Redesigning a nanobody against the endoribonuclease YbeY

The target is YbeY from Candidatus Uhrbacteria, possibly one domain of it: MLKADWSNSPLSEKSQMEILREVSLILKIKKDLLVSLAFVSPAIIKKLNGNYRGKDKVTDVLSFPFINVDNLVGEVLVCLEQAKKQAEEFQHSLEEEITILLVHGLIHLFGFDHLKKLEAEKMFALQKKVLKKLDIDWEIPEAG
The binder is a nanobody, and its starting sequence reads: EVQLVESGGGLVQAGGSLRLSCVASGIDISDDFLAWYRQPPGNERDWVATIDGDETDYADSVKGRFTVSRDNAKNTLYLQMNSLEPEDTATYYCWDISYAIWGQGTLVTVSS

Modelled complex:
């Protein structure tokens, strides 16, 4: 079962648990695994995006996977201000947008990536299944 | 204590075949979400194949040439690689997603 250390989360405990449970089920997690989930400022996420991914810009979510570090899988950082902008743009609630970003970041920690078309298809299929269980109708982005 | 160990890599001519094995110890992989990844020289790890119960999925670049399978009695994940191309040259890693454990990798070199 995925377990998380939450920092600055705007989600209820119920929503937090449901997200972790549904991701754990789709990935068939069979061991207590720890993730760090934090909500950070645009300045912090821009700095981290620049330092670790070579992109000096604000982004909505970053994932930092750890390889073979006991039970610690990695960290997911969500930019709350960017999530607010995206929720307005996509015309759904902030909670739905945060859930979409968290599910995306969690699946990414397990080695799925969306930089290549076919890997993106697998990752987005998993993401869509989880979001459907969480009552979120999410459309897979078109590869272009 | 928990380990995944890949084997079966080596040097092979283009058009040839190899079978990679990933033997698990310390865990039972019978119903795990399992994957093969590869890392070409100087590049990042790329997804190759996933097996989850009876469901298998493949990267387009290997579809029809590679087959992932599992032998539960031997606690082993396999990757059968046919019609190998120089572009398949990489270190191949098995990954048990259910336990978040990577193997150490086995090198496959495909010569033209």

YbeY is a conserved bacterial enzyme linked to ribosomal RNA processing. Binder residues are numbered straight along the chain shown, not by an antibody scheme. All structures and binding outcomes here come from computation; nothing has been measured at the bench, and whether any of these designs really binds is unknown.

The site on the target has two characters. One is greasy: Leu27, Phe110, Phe112 and Leu126. The other is strongly basic: Lys28, Lys30 and Lys31 in one loop, with Lys116 and Lys122 further along. In the starting model, the binder's Phe33 (CDR1) sits against target Leu27, Phe112 and Leu126, while its Trp95 and Ile97 (CDR3) cover Phe110. Binder acids face the lysines: Asp31 and Asp52 pair with Lys28, Asp32 with Lys30, Asp46 with Lys116, and Asp57 with Lys122. Ser98, in CDR3, hydrogen-bonds to the backbone of Lys28 through its side chain and to Lys30 backbone to backbone.

Trial 1 makes one swap in CDR3, S98W. It is predicted to bind far worse, so the starting design remains the running best. The binder's Ser98 lies against target Lys30 and makes the two hydrogen bonds just described. With Trp98 the model settles on no reliable placement, so there are no new contacts to read. A likely reason is size: Trp is far bulkier than the Ser it replaces at a closely held spot.

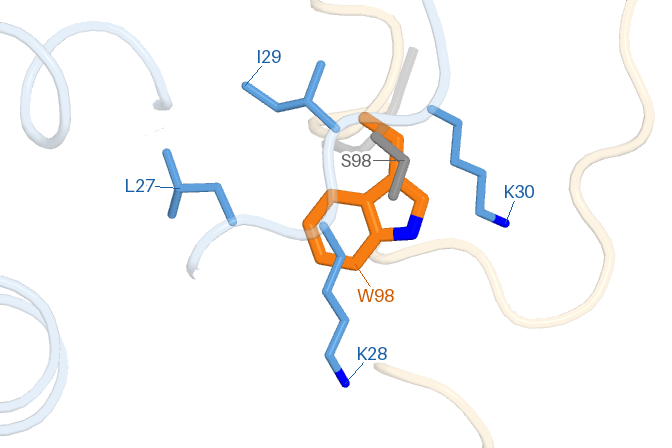
Close-up of S98W, with the old side chain in gray, the new one in orange, and target residues Leu27, Lys28, Ile29 and Lys30 in blue. Throughout, dashed lines are the polar contacts of just the one model drawn; the discussion ignores those that don't recur across predictions.

Trial 2 combines D32E in CDR1 with D52K + G53L in CDR2. Predicted affinity decreases sharply, and the running best is still the start. Before the change, binder Asp32 forms a salt bridge with target Lys30, Asp52 forms one with Lys28, and Gly53 only grazes Lys28. No trustworthy pose emerges afterwards. D52K probably hurts, since it sets a positive charge where the binder had a negative one facing a lysine, but the three swaps are not separated.

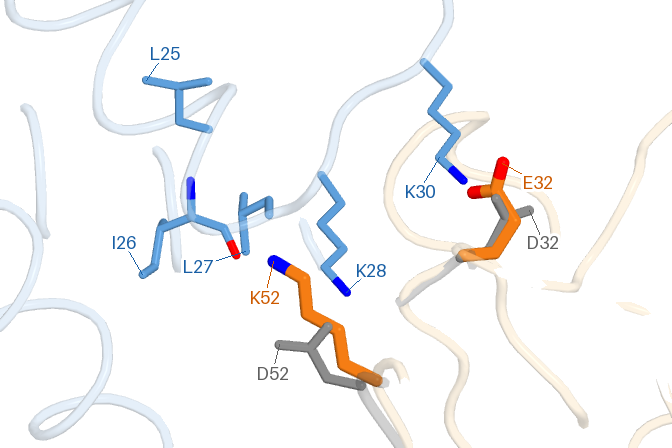
Close-up of D52K and D32E, laid onto the earlier design's pose, with target residues Leu25, Ile26, Leu27, Lys28 and Lys30.

Trial 3 combines F33W in CDR1 with W95S + S98T in CDR3. The trio is predicted to bind far worse, and the running best does not move. In the running best, binder Phe33 covers target Leu27, Phe112 and Leu126, Trp95 covers Phe110 and Gly111, and Ser98 bonds to the lysine loop. The variant has no dependable pose. W95S gives up a large aromatic surface beside Phe110, which may contribute; how much each swap costs cannot be told.

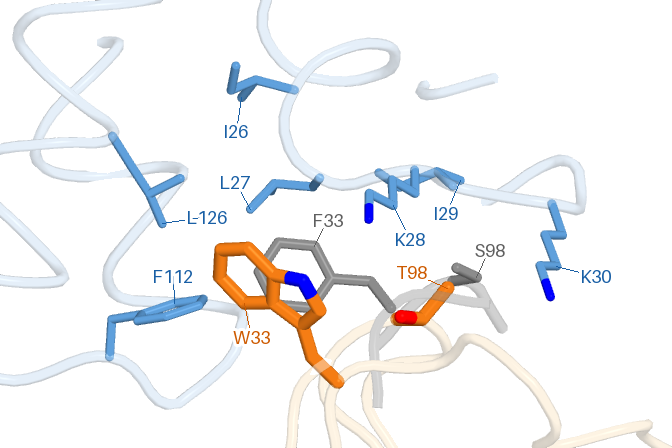
Close-up of F33W and S98T, with target residues Ile26, Leu27, Lys28, Ile29, Lys30, Phe112 and Leu126.

Trial 4 combines D32H + L34M in CDR1 with Y58R in CDR2. This one is predicted to bind better, and it becomes the running best. The contacts do not explain why. Binder His32 still rests against target Lys30 but no longer has the salt bridge that Asp32 made, and Asp31 loses its own with Lys28. Positions 34 and 58 have no steady contact with the target before or after. The one gain is a side-chain hydrogen bond from Ser98 to the backbone of Leu27. Credit belongs to the set, not to any one swap.

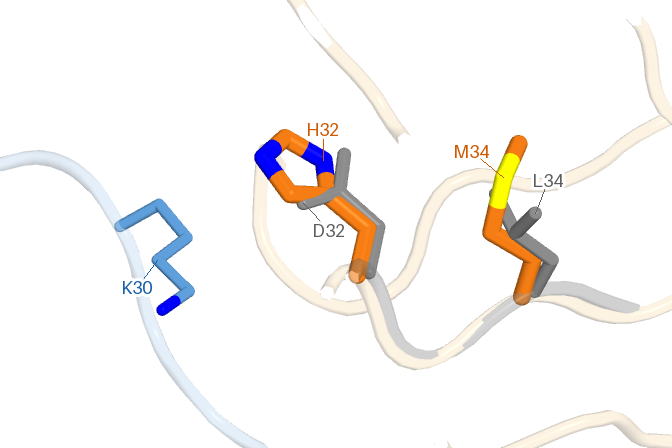
Close-up of D32H and L34M, with target residue Lys30.

Trial 5 makes one swap in CDR1, F33Y. Predicted affinity increases, and the variant is the new running best. The binder's Phe33 was purely a greasy contact, touching target Leu27, Phe112 and Leu126. Tyr33 keeps its hold on Leu27 and adds a hydrogen bond to Lys122, while Ser98 loses its bond to the backbone of Leu27. The probable advantage is that Tyr keeps an aromatic ring for the greasy side and brings a hydroxyl for the lysine. Because the swap stands alone, the predicted gain belongs to it.

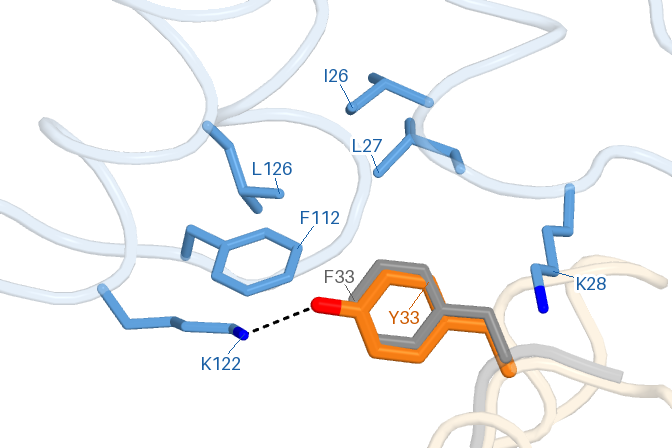
Close-up of F33Y, with target residues Ile26, Leu27, Lys28, Phe112, Lys122 and Leu126.

Trial 6 pairs G53D in CDR2 with W95Y in CDR3. The pair is predicted to bind better and is carried forward as the running best. Binder Gly53 had no steady contact; Asp53 forms a salt bridge with target Lys28. At position 95, Tyr repeats what Trp did, lying against Phe110 and hydrogen-bonding to its backbone. The added negative charge facing a lysine is the plainest candidate for the gain, though the two swaps were never tried apart.

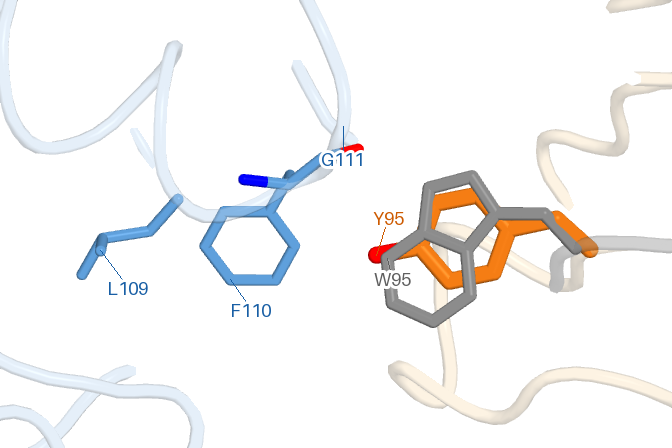
Close-up of W95Y, with target residues Leu109, Phe110 and Gly111.

Trial 7 combines Y33G in CDR1 with Y99E + I101Q in CDR3. The prediction is far worse binding, and the running best stays put. Binder Tyr33 had been touching target Leu27 and Phe112 and bonding to Lys122; Gly33 has no steady contact at all. Glu99 keeps Lys31 but loses Lys30, and position 101 touches the target only lightly either way. Tyr95 also drops its bond to the backbone of Phe110. Having no side chain at 33 is a reasonable suspect, but the blame is shared.

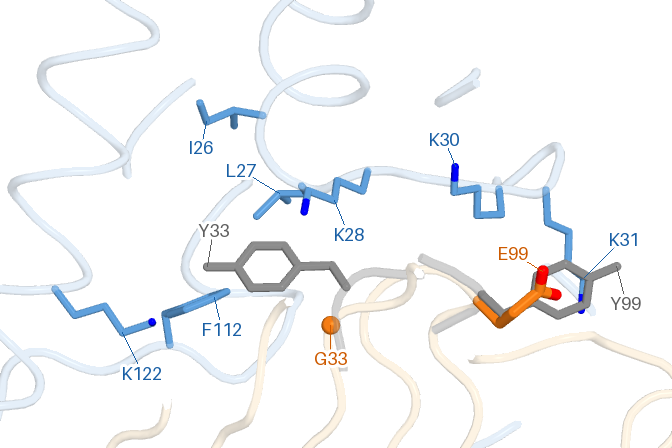
Close-up of Y99E and Y33G, with target residues Ile26, Leu27, Lys28, Lys30, Lys31, Phe112 and Lys122.

Trial 8 combines Y33F in CDR1 with S98N + Y99A in CDR3. Predicted affinity falls a long way, and the running best is kept. Binder Phe33 still touches target Phe112 and Lys122 but has lost the hydrogen bond to Lys122. Asn98 bonds to the backbone of Leu27 instead of Lys28, and Ala99 scarcely reaches the loop. The whole binder shifts, and Asp46 loses its salt bridge with Lys116. The small Ala99 offers less surface than Tyr, which may matter, but no single swap can be held responsible.

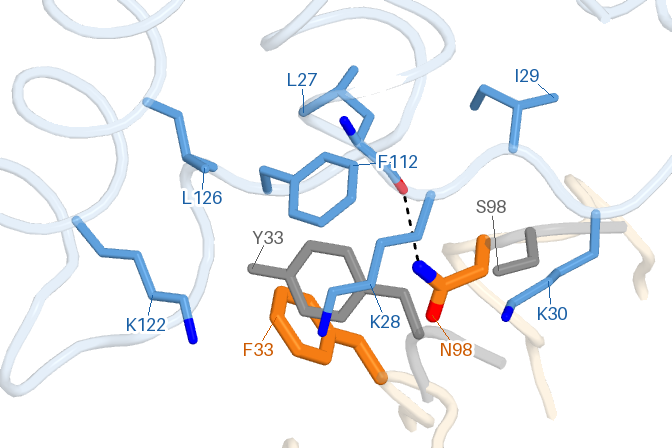
Close-up of S98N and Y33F, with target residues Leu27, Lys28, Ile29, Lys30, Phe112, Lys122 and Leu126.

Trial 9 returns to one position in CDR3 with S98L. It is predicted to bind far worse, leaving the running best in place. As with Trp98, the model finds no convincing pose, so the old contacts with target Lys28 and Lys30 have no successors to compare. Leu is both larger than Ser and unable to hydrogen-bond through its side chain, and either property could be the problem.

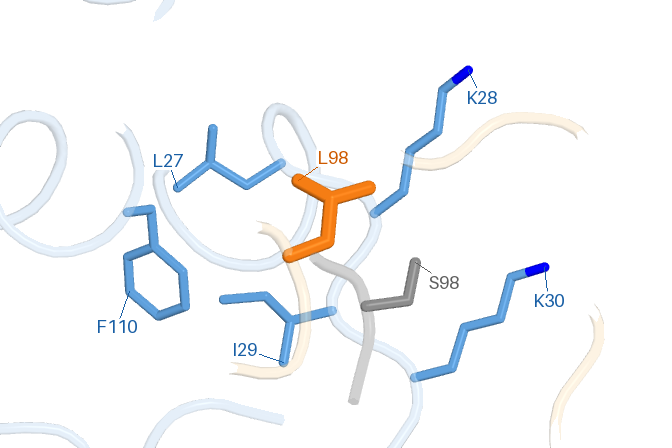
Close-up of S98L, with target residues Leu27, Lys28, Ile29, Lys30 and Phe110.

Trial 10 pairs Y33E in CDR1 with Y99G in CDR3. The pair is predicted to bind far worse, and the running best holds. Binder Glu33 makes only faint contact with target Ile26, Leu27, Phe112 and Lys122. Gly99 keeps a backbone hydrogen bond to Lys31 but has no side chain to lay on the lysines. A charged group probably suits the greasy neighbors of position 33 poorly, even with Lys122 close by.

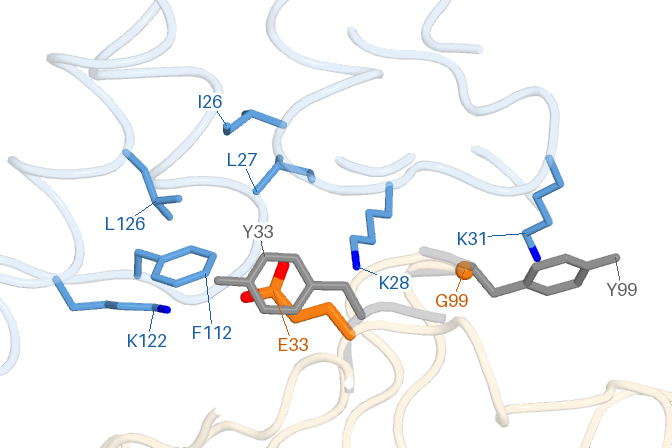
Close-up of Y33E and Y99G, with target residues Ile26, Leu27, Lys28, Lys31, Phe112, Lys122 and Leu126.

Trial 11 makes one swap in CDR3, Y99L. Predicted affinity is essentially unchanged, so the running best is retained. Binder Leu99 rests on target Lys30 and Lys31 just as Tyr99 did. The natural inference is that this spot needs greasy bulk over the lysine side chains rather than an aromatic ring or a hydroxyl.

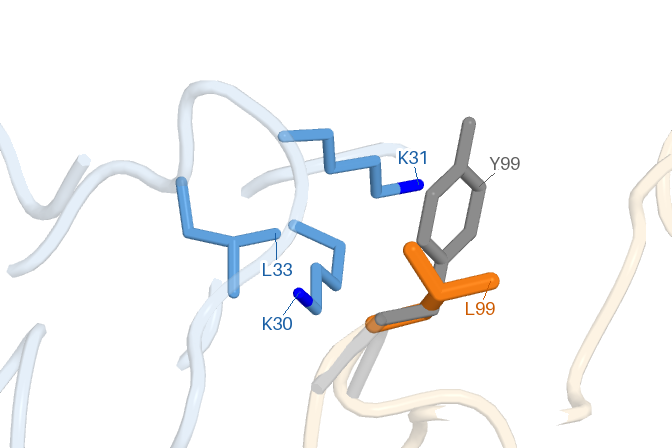
Close-up of Y99L, with target residues Lys30, Lys31 and Leu33.

Trial 12 makes one swap in CDR3, S98A. It is predicted to bind worse, though not as badly as S98W or S98L, and the running best stands. Binder Ala98 keeps the backbone pairing with target Lys30 and still touches it, but the side-chain bond to the backbone of Lys28 is gone. Trp47 and Tyr95 each lose a hydrogen bond too, to Glu119 and to the backbone of Phe110. Ala has no hydroxyl, which likely accounts for at least part of the loss.

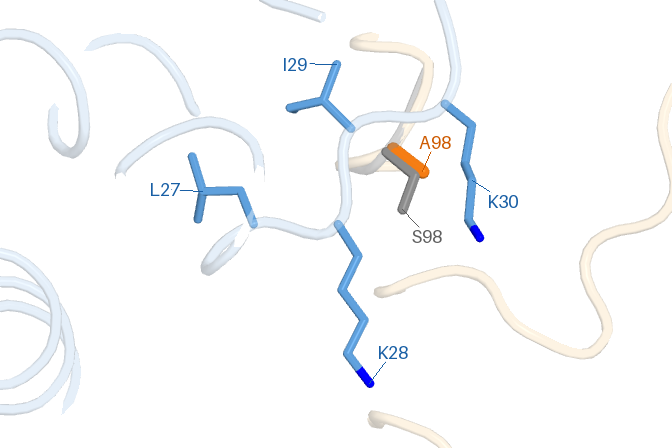
Close-up of S98A, with target residues Leu27, Lys28, Ile29 and Lys30.

Trial 13 makes one swap in CDR1, H32F. Predicted affinity decreases, and the running best is unchanged. Binder Phe32 lies against target Lys30 exactly as His32 did, so the local contacts do not account for the drop. Elsewhere, Trp47 loses its backbone hydrogen bond to Glu119. His is the more polar of the two rings, which may suit this spot better, but that is a tentative reading.

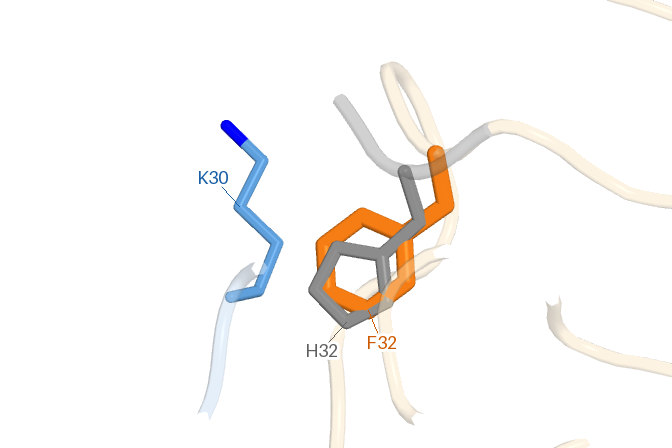
Close-up of H32F, with target residue Lys30.

Trial 14 pairs H32N in CDR1 with Y95R in CDR3. The pair is predicted to bind far worse, and the running best survives. Binder Asn32 actually gains a hydrogen bond to target Lys30, and Asp31 regains a salt bridge with Lys28. Against that, Arg95 hardly meets Phe110, and Trp102 loses its contact with Ile67 and its backbone bond to Asn68. Replacing an aromatic ring with a charged chain beside Phe110 is the likelier fault, though the pair was not split.

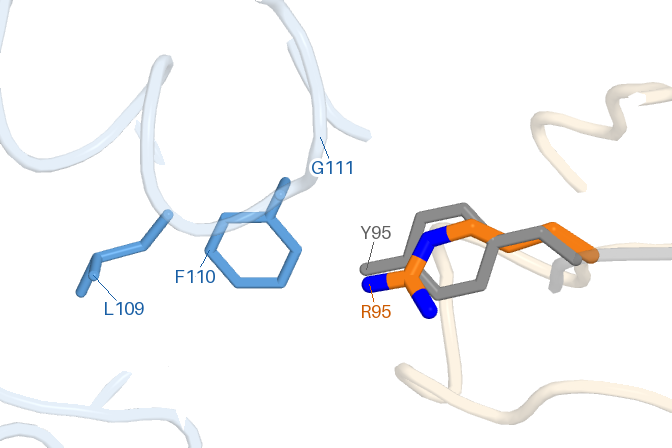
Close-up of Y95R, with target residues Leu109, Phe110 and Gly111.

Trial 15 makes one swap in CDR3, Y99I. Predicted affinity is level with the running best, which is therefore kept. Binder Ile99 covers target Lys30 and Lys31 as Tyr and Leu do. Trp47 loses its bond to Glu119 and Tyr95 its bond to the backbone of Phe110, yet the prediction barely moves. Those two bonds, also missing in trial 12, therefore look less decisive than they first appear.

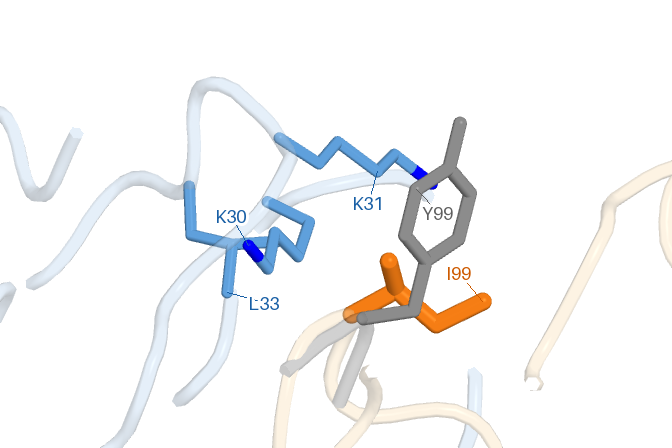
Close-up of Y99I, with target residues Lys30, Lys31 and Leu33.

The overall best is the design from trial 6, which carries D32H + F33Y + L34M + G53D + Y58R + W95Y and is predicted to bind far better than the start: EVQLVESGGGLVQAGGSLRLSCVASGIDISDHYMAWYRQPPGNERDWVATIDDDETDRADSVKGRFTVSRDNAKNTLYLQMNSLEPEDTATYYCYDISYAIWGQGTLVTVSS

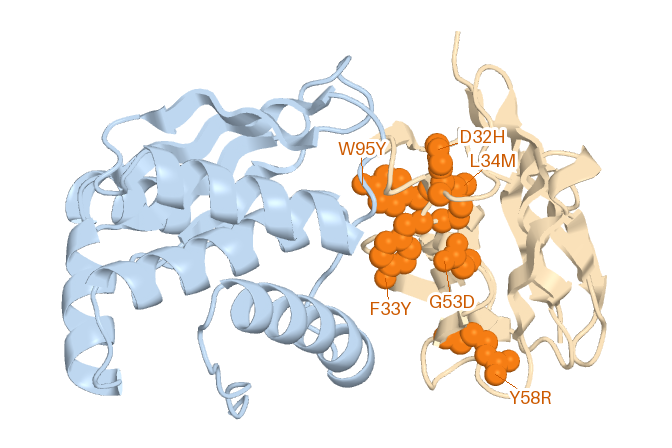
The whole final complex, with the target in pale blue, the binder in pale orange, and the side chains that differ from the start as orange spheres.

What does this target want from a binder? The predictions favor an aromatic side chain with a hydroxyl at position 33, where Tyr meets both greasy Leu27 and Phe112 and basic Lys122; Phe is weaker there, and Gly and Glu appear only in poor combinations. Position 98 favors Ser itself: small, with a side chain that bonds to the backbone of Lys28. Trp and Leu there are predicted to be very costly, and Ala moderately so. Position 99 favors greasy bulk over Lys30 and Lys31, and Tyr, Leu and Ile serve about equally.

Other lessons are less certain. Position 95 seems to want an aromatic ring against Phe110, since Ser and Arg appear only in failing combinations. Acids at 52 and 53 suit Lys28, and a lysine at 52 is best avoided, though neither position was tested alone. At 32, His is predicted to beat Phe, for reasons the contacts leave open. In short, the predictions favor rings for the greasy patch, acids for the lysines, and a small hydroxyl side chain where CDR3 meets the loop.